Target, a RidA family protein from Alphaproteobacteria: MPGGGGLLWAVAVSPDRTQDIRIQTLGALGVIDTYLKDAGLDRTRIVKAEIVVTDHDNKPAFDEAWASWMPAGYGPVRSFVQSVMPDGDMIEIIITAALPAGARDTSQASG

Starting design, a minibinder of 82 residues: PAYVVEIELDLTHHTEESARRFVERLKKAVNNPIEFFYDPGEESYIIYVYADSEREVQRVEEAIAEVAEPLRQFDYMVVPLN

A model of the two together, with the target as the first chain:
Amino acid sequence: MPGGGGLLWAVAVSPDRTQDIRIQTLGALGVIDTYLKDAGLDRTRIVKAEIVVTDHDNKPAFDEAWASWMPAGYGPVRSFVQSVMPDGDMIEIIITAALPAGARDTSQASG
Amino acid sequence: PAYVVEIELDLTHHTEESARRFVERLKKAVNNPIEFFYDPGEESYIIYVYADSEREVQRVEEAIAEVAEPLRQFDYMVVPLN
Repeated sequence: MPGGGGLLWAVAVSPDRTQDIRIQTLGALGVIDTYLKDAGLDRTRIVKAEIVVTDHDNKPAFDEAWASWMPAGYGPVRSFVQSVMPDGDMIEIIITAALPAGARDTSQASG
Repeated sequence: PAYVVEIELDLTHHTEESARRFVERLKKAVNNPIEFFYDPGEESYIIYVYADSEREVQRVEEAIAEVAEPLRQFDYMVVPLN
């Protein structure tokens, strides 16, 4: 196909690392919303999420925040890994989203 | 095996039929040993794919990307077995 759509890649952490996993997840998702909006996209264009958590036992709380944010009937493949992160960081979310044909790649990272 | 790739297909996004289709397609894509069962505590269908090396894990991940239905959420995790 001429022009072909590309991918947006973005990495987000919460701007406030002093909060619990629920608030940090919502903060990181909010950063992702900003990146998607800047690219002319929304949450339904996310095709993959890679989630780094400091404690896998936090996954149910992450899932609750994610479910409140992702529209019903949508959602990507989500891979999870437990890892160490700087003091205070509990979650890092890496998304890949599908760009419409002709859109400029504005891939971004926070942290 | 040195690793297990654990795939979780929750009942919000999947049915028994879609989970069985996922497993069937995955079995055609890889030769690794596979277990498939329902976990009522997680309200999810679980698939374990056993791998002997990081290279095999990478091939399993590629197969997952190939068989996944777009916009039909599911989770996976790569777990080293020591």

The site centred on a target strand running from V77 to F80. The loop from G73 to P76 led into it, K48 lay on another strand, and the helical residues H56, K59, D63 and W66 stood nearby. The starting binder paired its fourth strand with the target's strand through backbone hydrogen bonds, with side chains adding packing and salt bridges. All structures and shifts in binding described here came from computation, not experiment.

## Candidate 1: F74->V

Binder F74, in the fourth strand, rested against target V77 and shared a backbone hydrogen bond with target R78. With valine in its place, computed binding went up sharply, and the candidate became the running best. V74 kept that bond and added another to the backbone of target P76, while binder I64 took up the contact with target V77. A compact, beta-branched residue favors strand geometry, which probably helped the backbones pair.

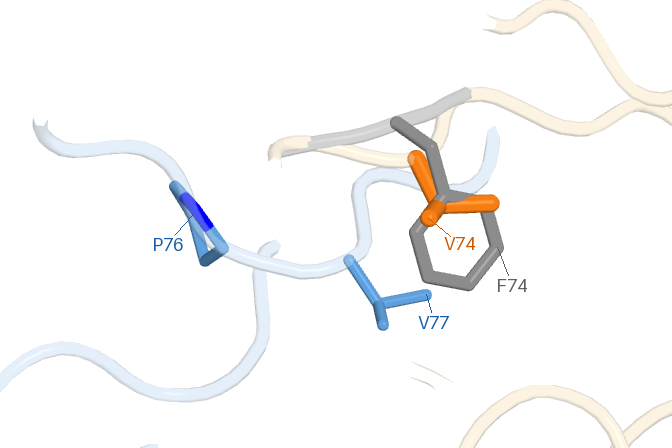
F74->V beside target P76 and V77, with the old side chain gray, the new one orange and target residues blue. These views use one predicted model apiece and draw its polar contacts as dashes; a bond that most other predictions lack is treated as absent in the text.

## Candidate 2: D10->K

In the binder's first strand, D10 had no lasting contact with the target. The lysine variant scored above the running best and was carried forward. K10 formed a salt bridge with target D63, although it also approached the positive target K59, and binder I64 lost its contact with target V77. The gain may have come from exchanging a short acid for a side chain able to reach the target helix.

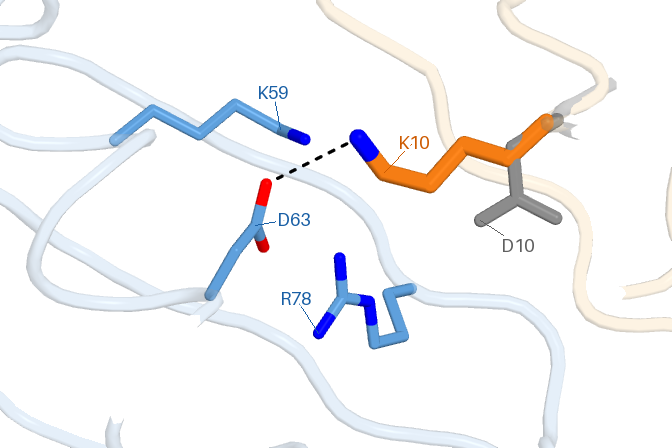
D10->K with target K59, D63 and R78.

## Candidate 3: H13->F

The binder's loop residue H13 was hydrogen-bonded to the backbone of target Y74. Phenylalanine made a poorer predicted binder, so histidine stayed. The new ring lay against target G75 but had no polar atom to supply the bond, and the packing apparently did not compensate.

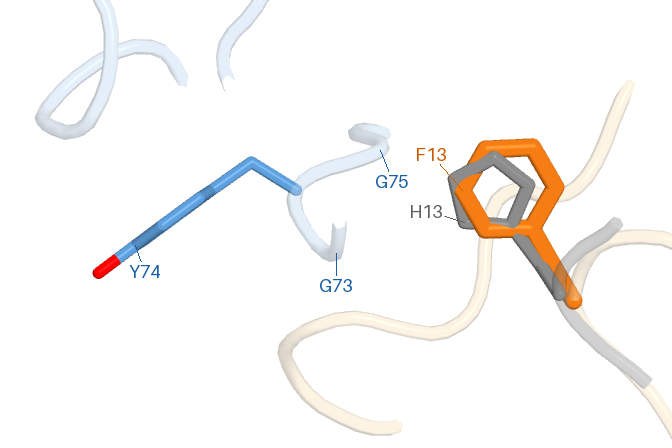
H13->F beside target G73, Y74 and G75.

## Candidate 4: Y76->N

Binder Y76, in the fourth strand, covered target V77 and S79 and paired with the backbone of target R78 and F80. The predicted effect of asparagine was strongly negative. N76 preserved the pairing and both touched and hydrogen-bonded to target S79, but no longer reached V77. The added polar bond was probably a poor trade for an aromatic ring over a nonpolar surface.

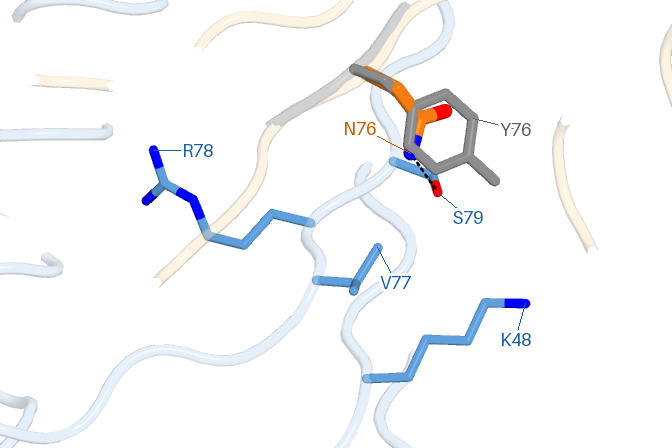
Y76->N with target K48, V77, R78 and S79.

## Candidate 5: K10->S and E42->K

Binder K10 formed the salt bridge with target D63, whereas E42, in a binder loop, had no stable target partner. Replacing both sent computed binding far down. Neither new residue engaged the target. Binder L71 gained contact with target G73, but the links from binder E8 to target K59 and from binder H13 to target Y74 disappeared. Shortening residue 10 may have loosened this region, though its effect could not be separated from the charge reversal at 42.

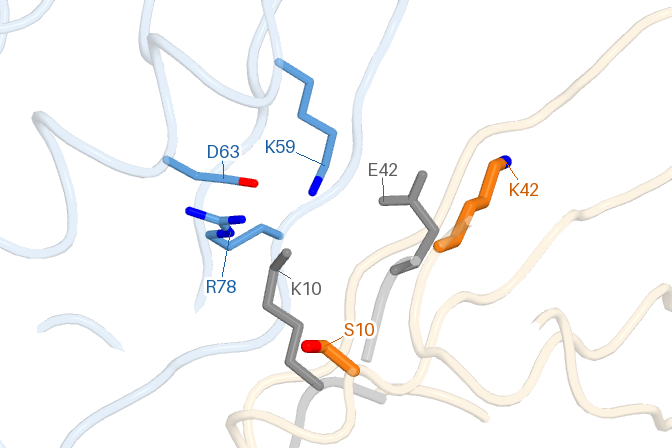
K10->S and E42->K, with target K59, D63 and R78.

## Candidate 6: K28->Q

K28 sat in the binder's first helix without engaging the target. The glutamine variant scored about level with the running best and was not kept. Q28 made no contact either, suggesting that this charge mattered little to recognition.

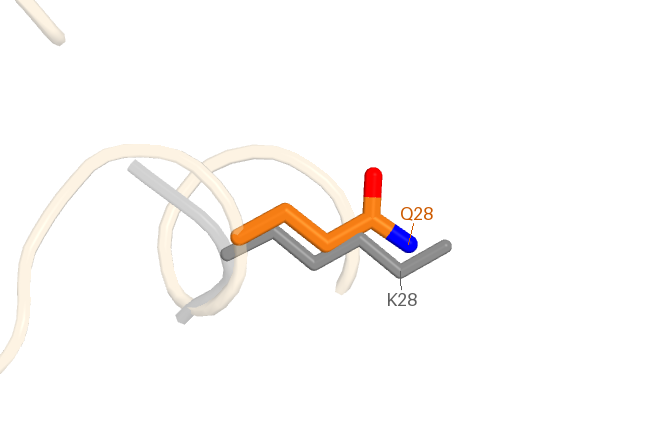
K28->Q, with no target residue near enough to draw.

## Candidate 7: L71->Q and D75->Y

The binder's loop residue L71 leaned on target Y74. Binder D75, in the fourth strand, formed salt bridges with target K59 and R78, touched target F80 and lay near the like-charged target D63. The double replacement was a much poorer predicted binder. It could not be placed reliably on the target, so its contacts were unknown. Loss of the salt bridges was a plausible cause, but the loop change may also have contributed.

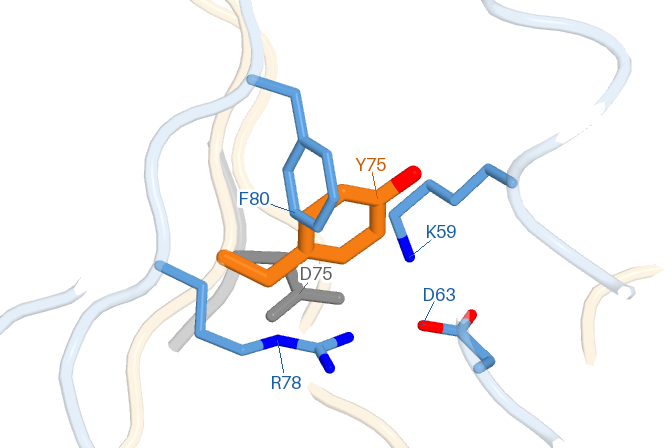
D75->Y, superimposed on the earlier design's pose, with target K59, D63, R78 and F80.

## Candidate 8: V74->M and M77->I

Along the binder's fourth strand, V74 paired with the backbone of target P76 and R78, and M77 lay against target H56 and F80. This candidate scored far below the running best. M74 touched target V77 but lost the bond to P76, and I77 reached only target F80. The salt bridges of binder E8 and K10 and the hydrogen bond of binder H13 also vanished. Either replacement, or both, could have unsettled the strand and the polar contacts around it.

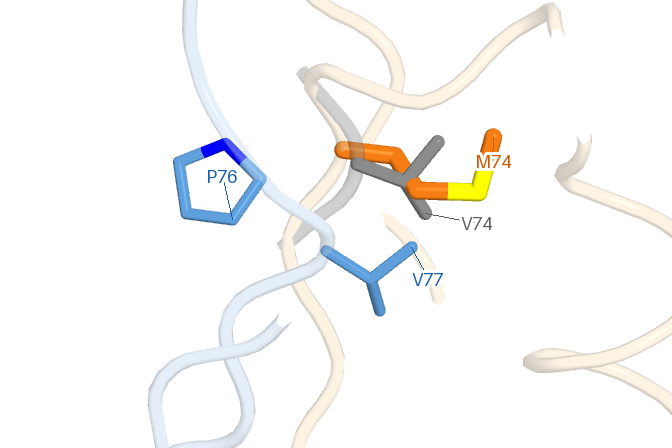
V74->M beside target P76 and V77.

## Candidate 9: A65->L and L71->G

A65, in the binder's second helix, had no persistent target contact, while binder L71 rested on target Y74. Together the replacements had a positive predicted effect, and both entered the running best. L65 packed against target K48 and V77, and binder I64 and V74 also settled onto that valine. G71 only grazed the target loop from G73 to G75. Leucine may have filled out a nonpolar cluster while glycine gave the binder's loop room to adjust, but neither was introduced alone.

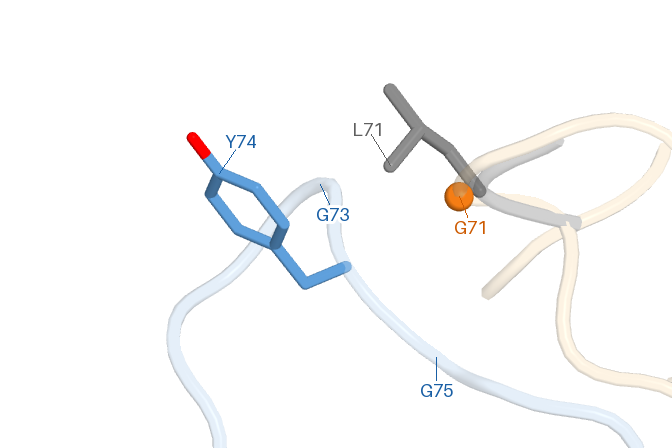
L71->G beside target G73, Y74 and G75.

## Candidate 10: V74->K

Binder V74 now combined its backbone bonds to target P76 and R78 with packing against target V77. Computed binding went down steeply with lysine. K74 retained these contacts, and hydrogen bonds even appeared from binder G71 to target G75 and from binder Q73 to target W66. The contacts therefore did not explain the result. Possible costs were a charge beside the nonpolar cluster and the loss of valine's preference for strands.

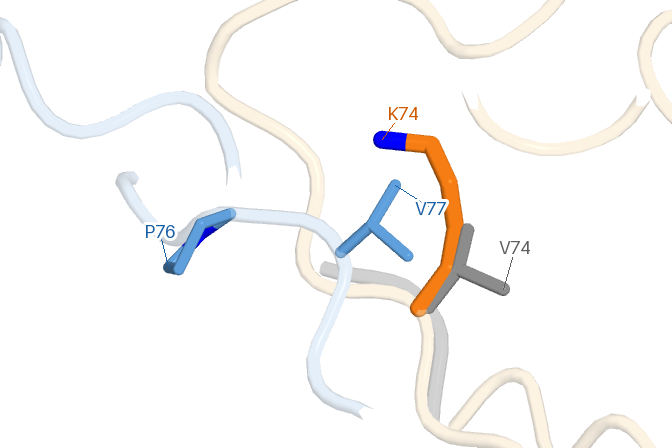
V74->K with target P76 and V77.

## Candidate 11: Q73->I and D75->M

Binder Q73, in the fourth strand, bonded to the backbone of target G75 and lay against target G75 and R78. Binder D75 held its salt bridges to target K59 and R78. With both made nonpolar, the candidate scored far below the running best. No dependable bound arrangement emerged. As in candidate 7, removal of the aspartate was a likely factor, confounded by a second replacement.

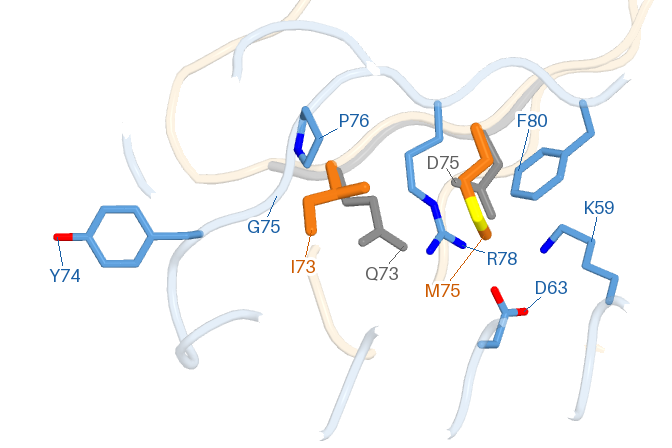
Q73->I and D75->M, overlaid on the earlier design's pose, with target residues including K59, G75, R78 and F80.

## Candidate 12: G71->V

Binder G71 made only glancing contact with target G73, Y74 and G75. Valine there gave a much poorer predicted binder. V71 regained the packing against target Y74 that leucine had once provided, so lost contact was not the explanation. The binder's loop may have needed glycine's small size or backbone freedom, at least with L65 present.

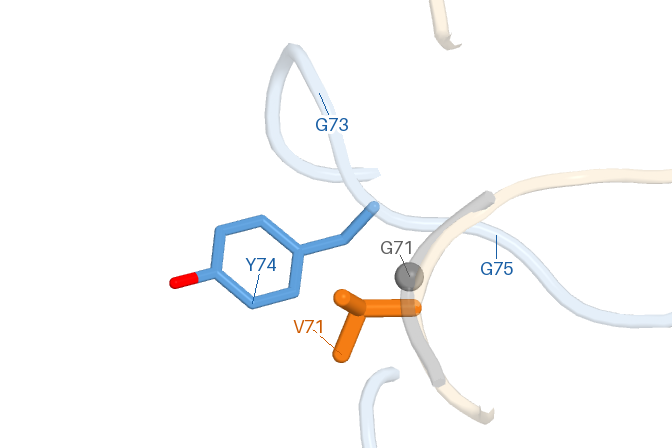
G71->V next to target G73, Y74 and G75.

## Candidate 13: D75->Q

Binder D75, which bridged target K59 and R78 and also touched target F80, was now replaced alone. The predicted effect was large and negative. The glutamine variant had no reliable placement on the target. An amide can form hydrogen bonds but not salt bridges, so the result pointed to a need for the negative charge, consistent with both earlier candidates that removed it.

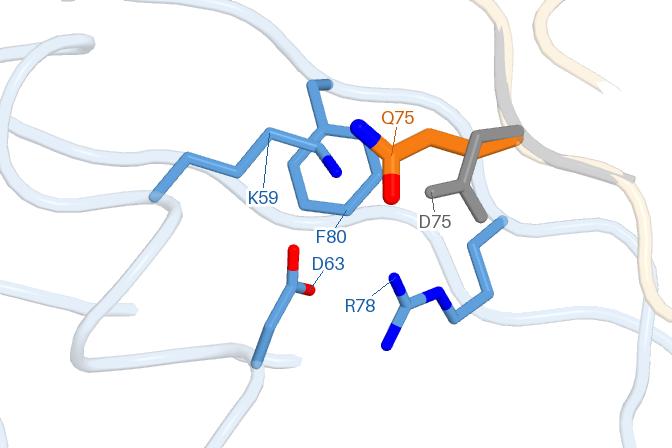
D75->Q, set onto the earlier design's pose, with target K59, D63, R78 and F80.

## Candidate 14: L65->F

From the binder's second helix, L65 contacted target K48 and V77. Phenylalanine left computed binding essentially unchanged, and leucine was retained. The ring lay against target V47 instead, apparently exchanging one nonpolar contact for another of similar worth.

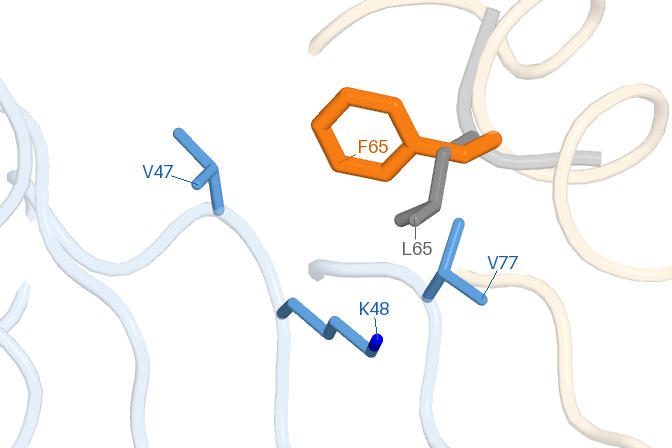
L65->F with target V47, K48 and V77.

## Candidate 15: K10->Y

Binder K10 paired with target D63 while sitting near the like charge of target K59. The tyrosine variant was neither a better nor a poorer predicted binder, and lysine stayed. Y10 hydrogen-bonded to target K59, which lost its salt bridge with binder E8. The bridge to target D63 thus seemed dispensable when another long, polar side chain reached the same helix.

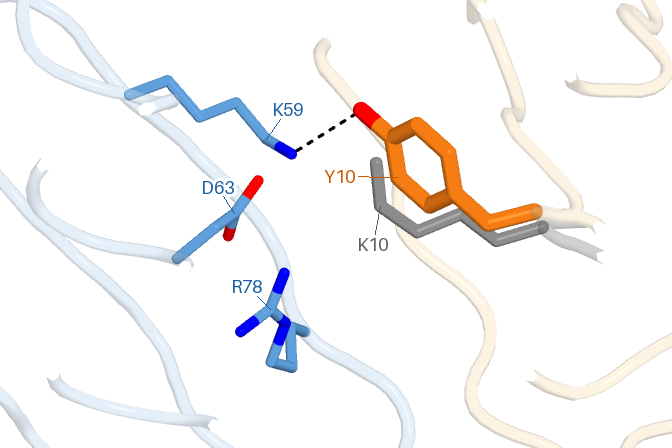
K10->Y beside target K59, D63 and R78.

## Candidate 16: R72->K

In the running best, the binder's loop residue R72 only brushed target G75. The predicted effect of lysine was negligible, and it was not adopted. K72 touched the same residue just as lightly, while binder G71 gained a backbone bond to it. Keeping the charge at a peripheral position probably disturbed little.

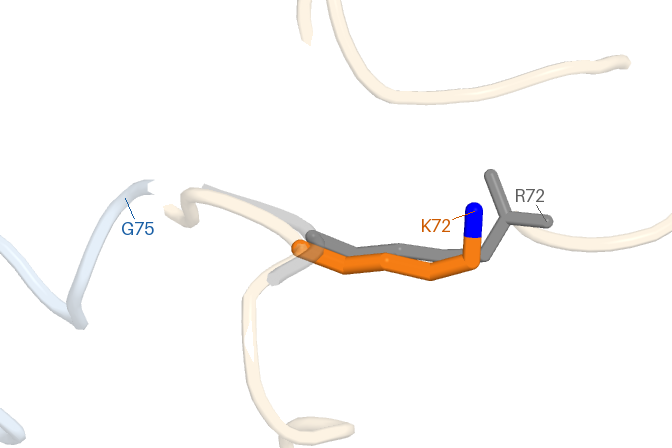
R72->K beside target G75.

## Candidate 17: L65->I

Binder L65, lying against target K48 and V77, was exchanged for its isomer. The candidate scored on a par with the running best, which stayed in place. I65 kept only the contact with target K48, suggesting that the exact shape of this nonpolar side chain was not critical.

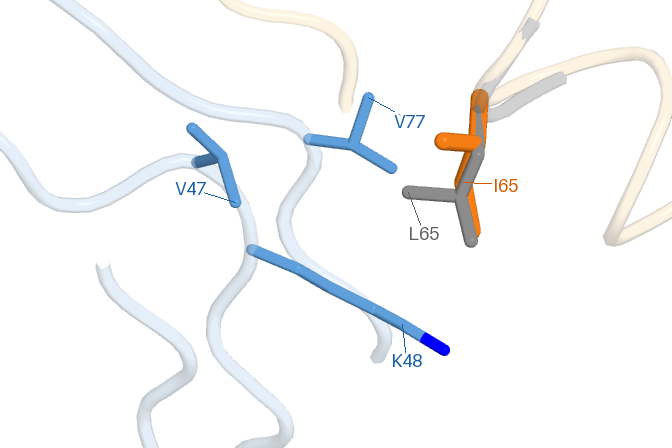
L65->I with target V47, K48 and V77.

## Candidate 18: L65->F and V79->I

Binder L65 touched target K48 and V77, while V79, in the binder's fourth strand, had no regular target partner. Computed binding held roughly steady, and neither replacement was kept. This time F65 preserved leucine's contacts, and I79 remained unengaged. Position 65 again appeared to accept different bulky nonpolar residues.

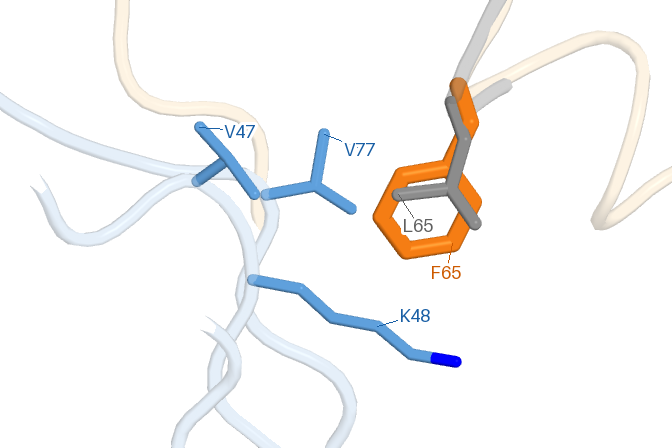
L65->F beside target V47, K48 and V77.

## Candidate 19: V78->A

Binder V78, in the fourth strand, made marginal contact with target F80. The alanine variant scored about the same as the running best and did not displace it. A78 had no lasting target contact, so the lost touch had probably contributed little.

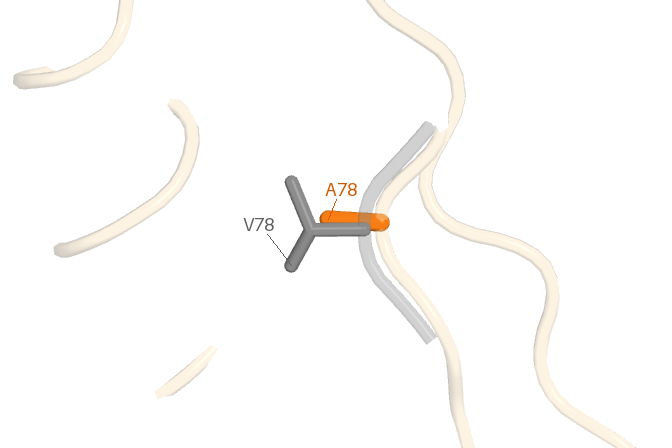
V78->A, with no target residue close enough to show.

## The final design and its site

The best design overall was candidate 9, which carried D10->K, A65->L, L71->G and F74->V. It was a far better predicted binder than the start, and its interface was modelled with confidence.

Final sequence: PAYVVEIELKLTHHTEESARRFVERLKKAVNNPIEFFYDPGEESYIIYVYADSEREVQRVEEAILEVAEPGRQVDYMVVPLN

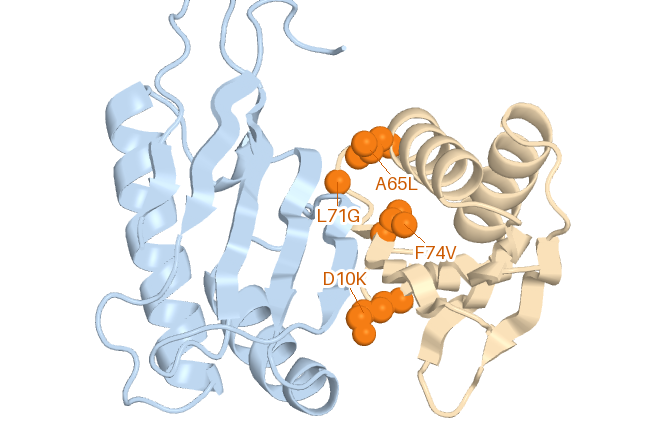
The whole final complex, with the target pale blue, the binder pale orange and side chains that differ from the start as orange spheres.

The predictions favored a binder whose residues 73 to 77 formed a strand along target G75 to F80. Within that binder strand, they favored compact, beta-branched valine at 74, aspartate at 75 to meet target K59 and R78, and aromatic tyrosine at 76 over target V77 and S79. Binder Q73 and M77 completed the row, the latter against target H56 and F80, although neither was varied alone.

Around the strand, the preferred arrangement combined a bulky nonpolar residue at binder position 65, near target K48 and V77, with glycine at binder position 71. It also included a hydrogen-bonding histidine at 13 for the target loop and a long polar residue at 10, lysine or tyrosine, for the target helix. Binder positions 28, 72, 78 and 79 tolerated the replacements tried. The predictions argued against removing the binder's charge at 75, placing a long or bulky side chain at 74, trading the ring at 76 for a small amide, or giving up glycine at 71 or the hydrogen bond at 13 for nonpolar contact with the target loop.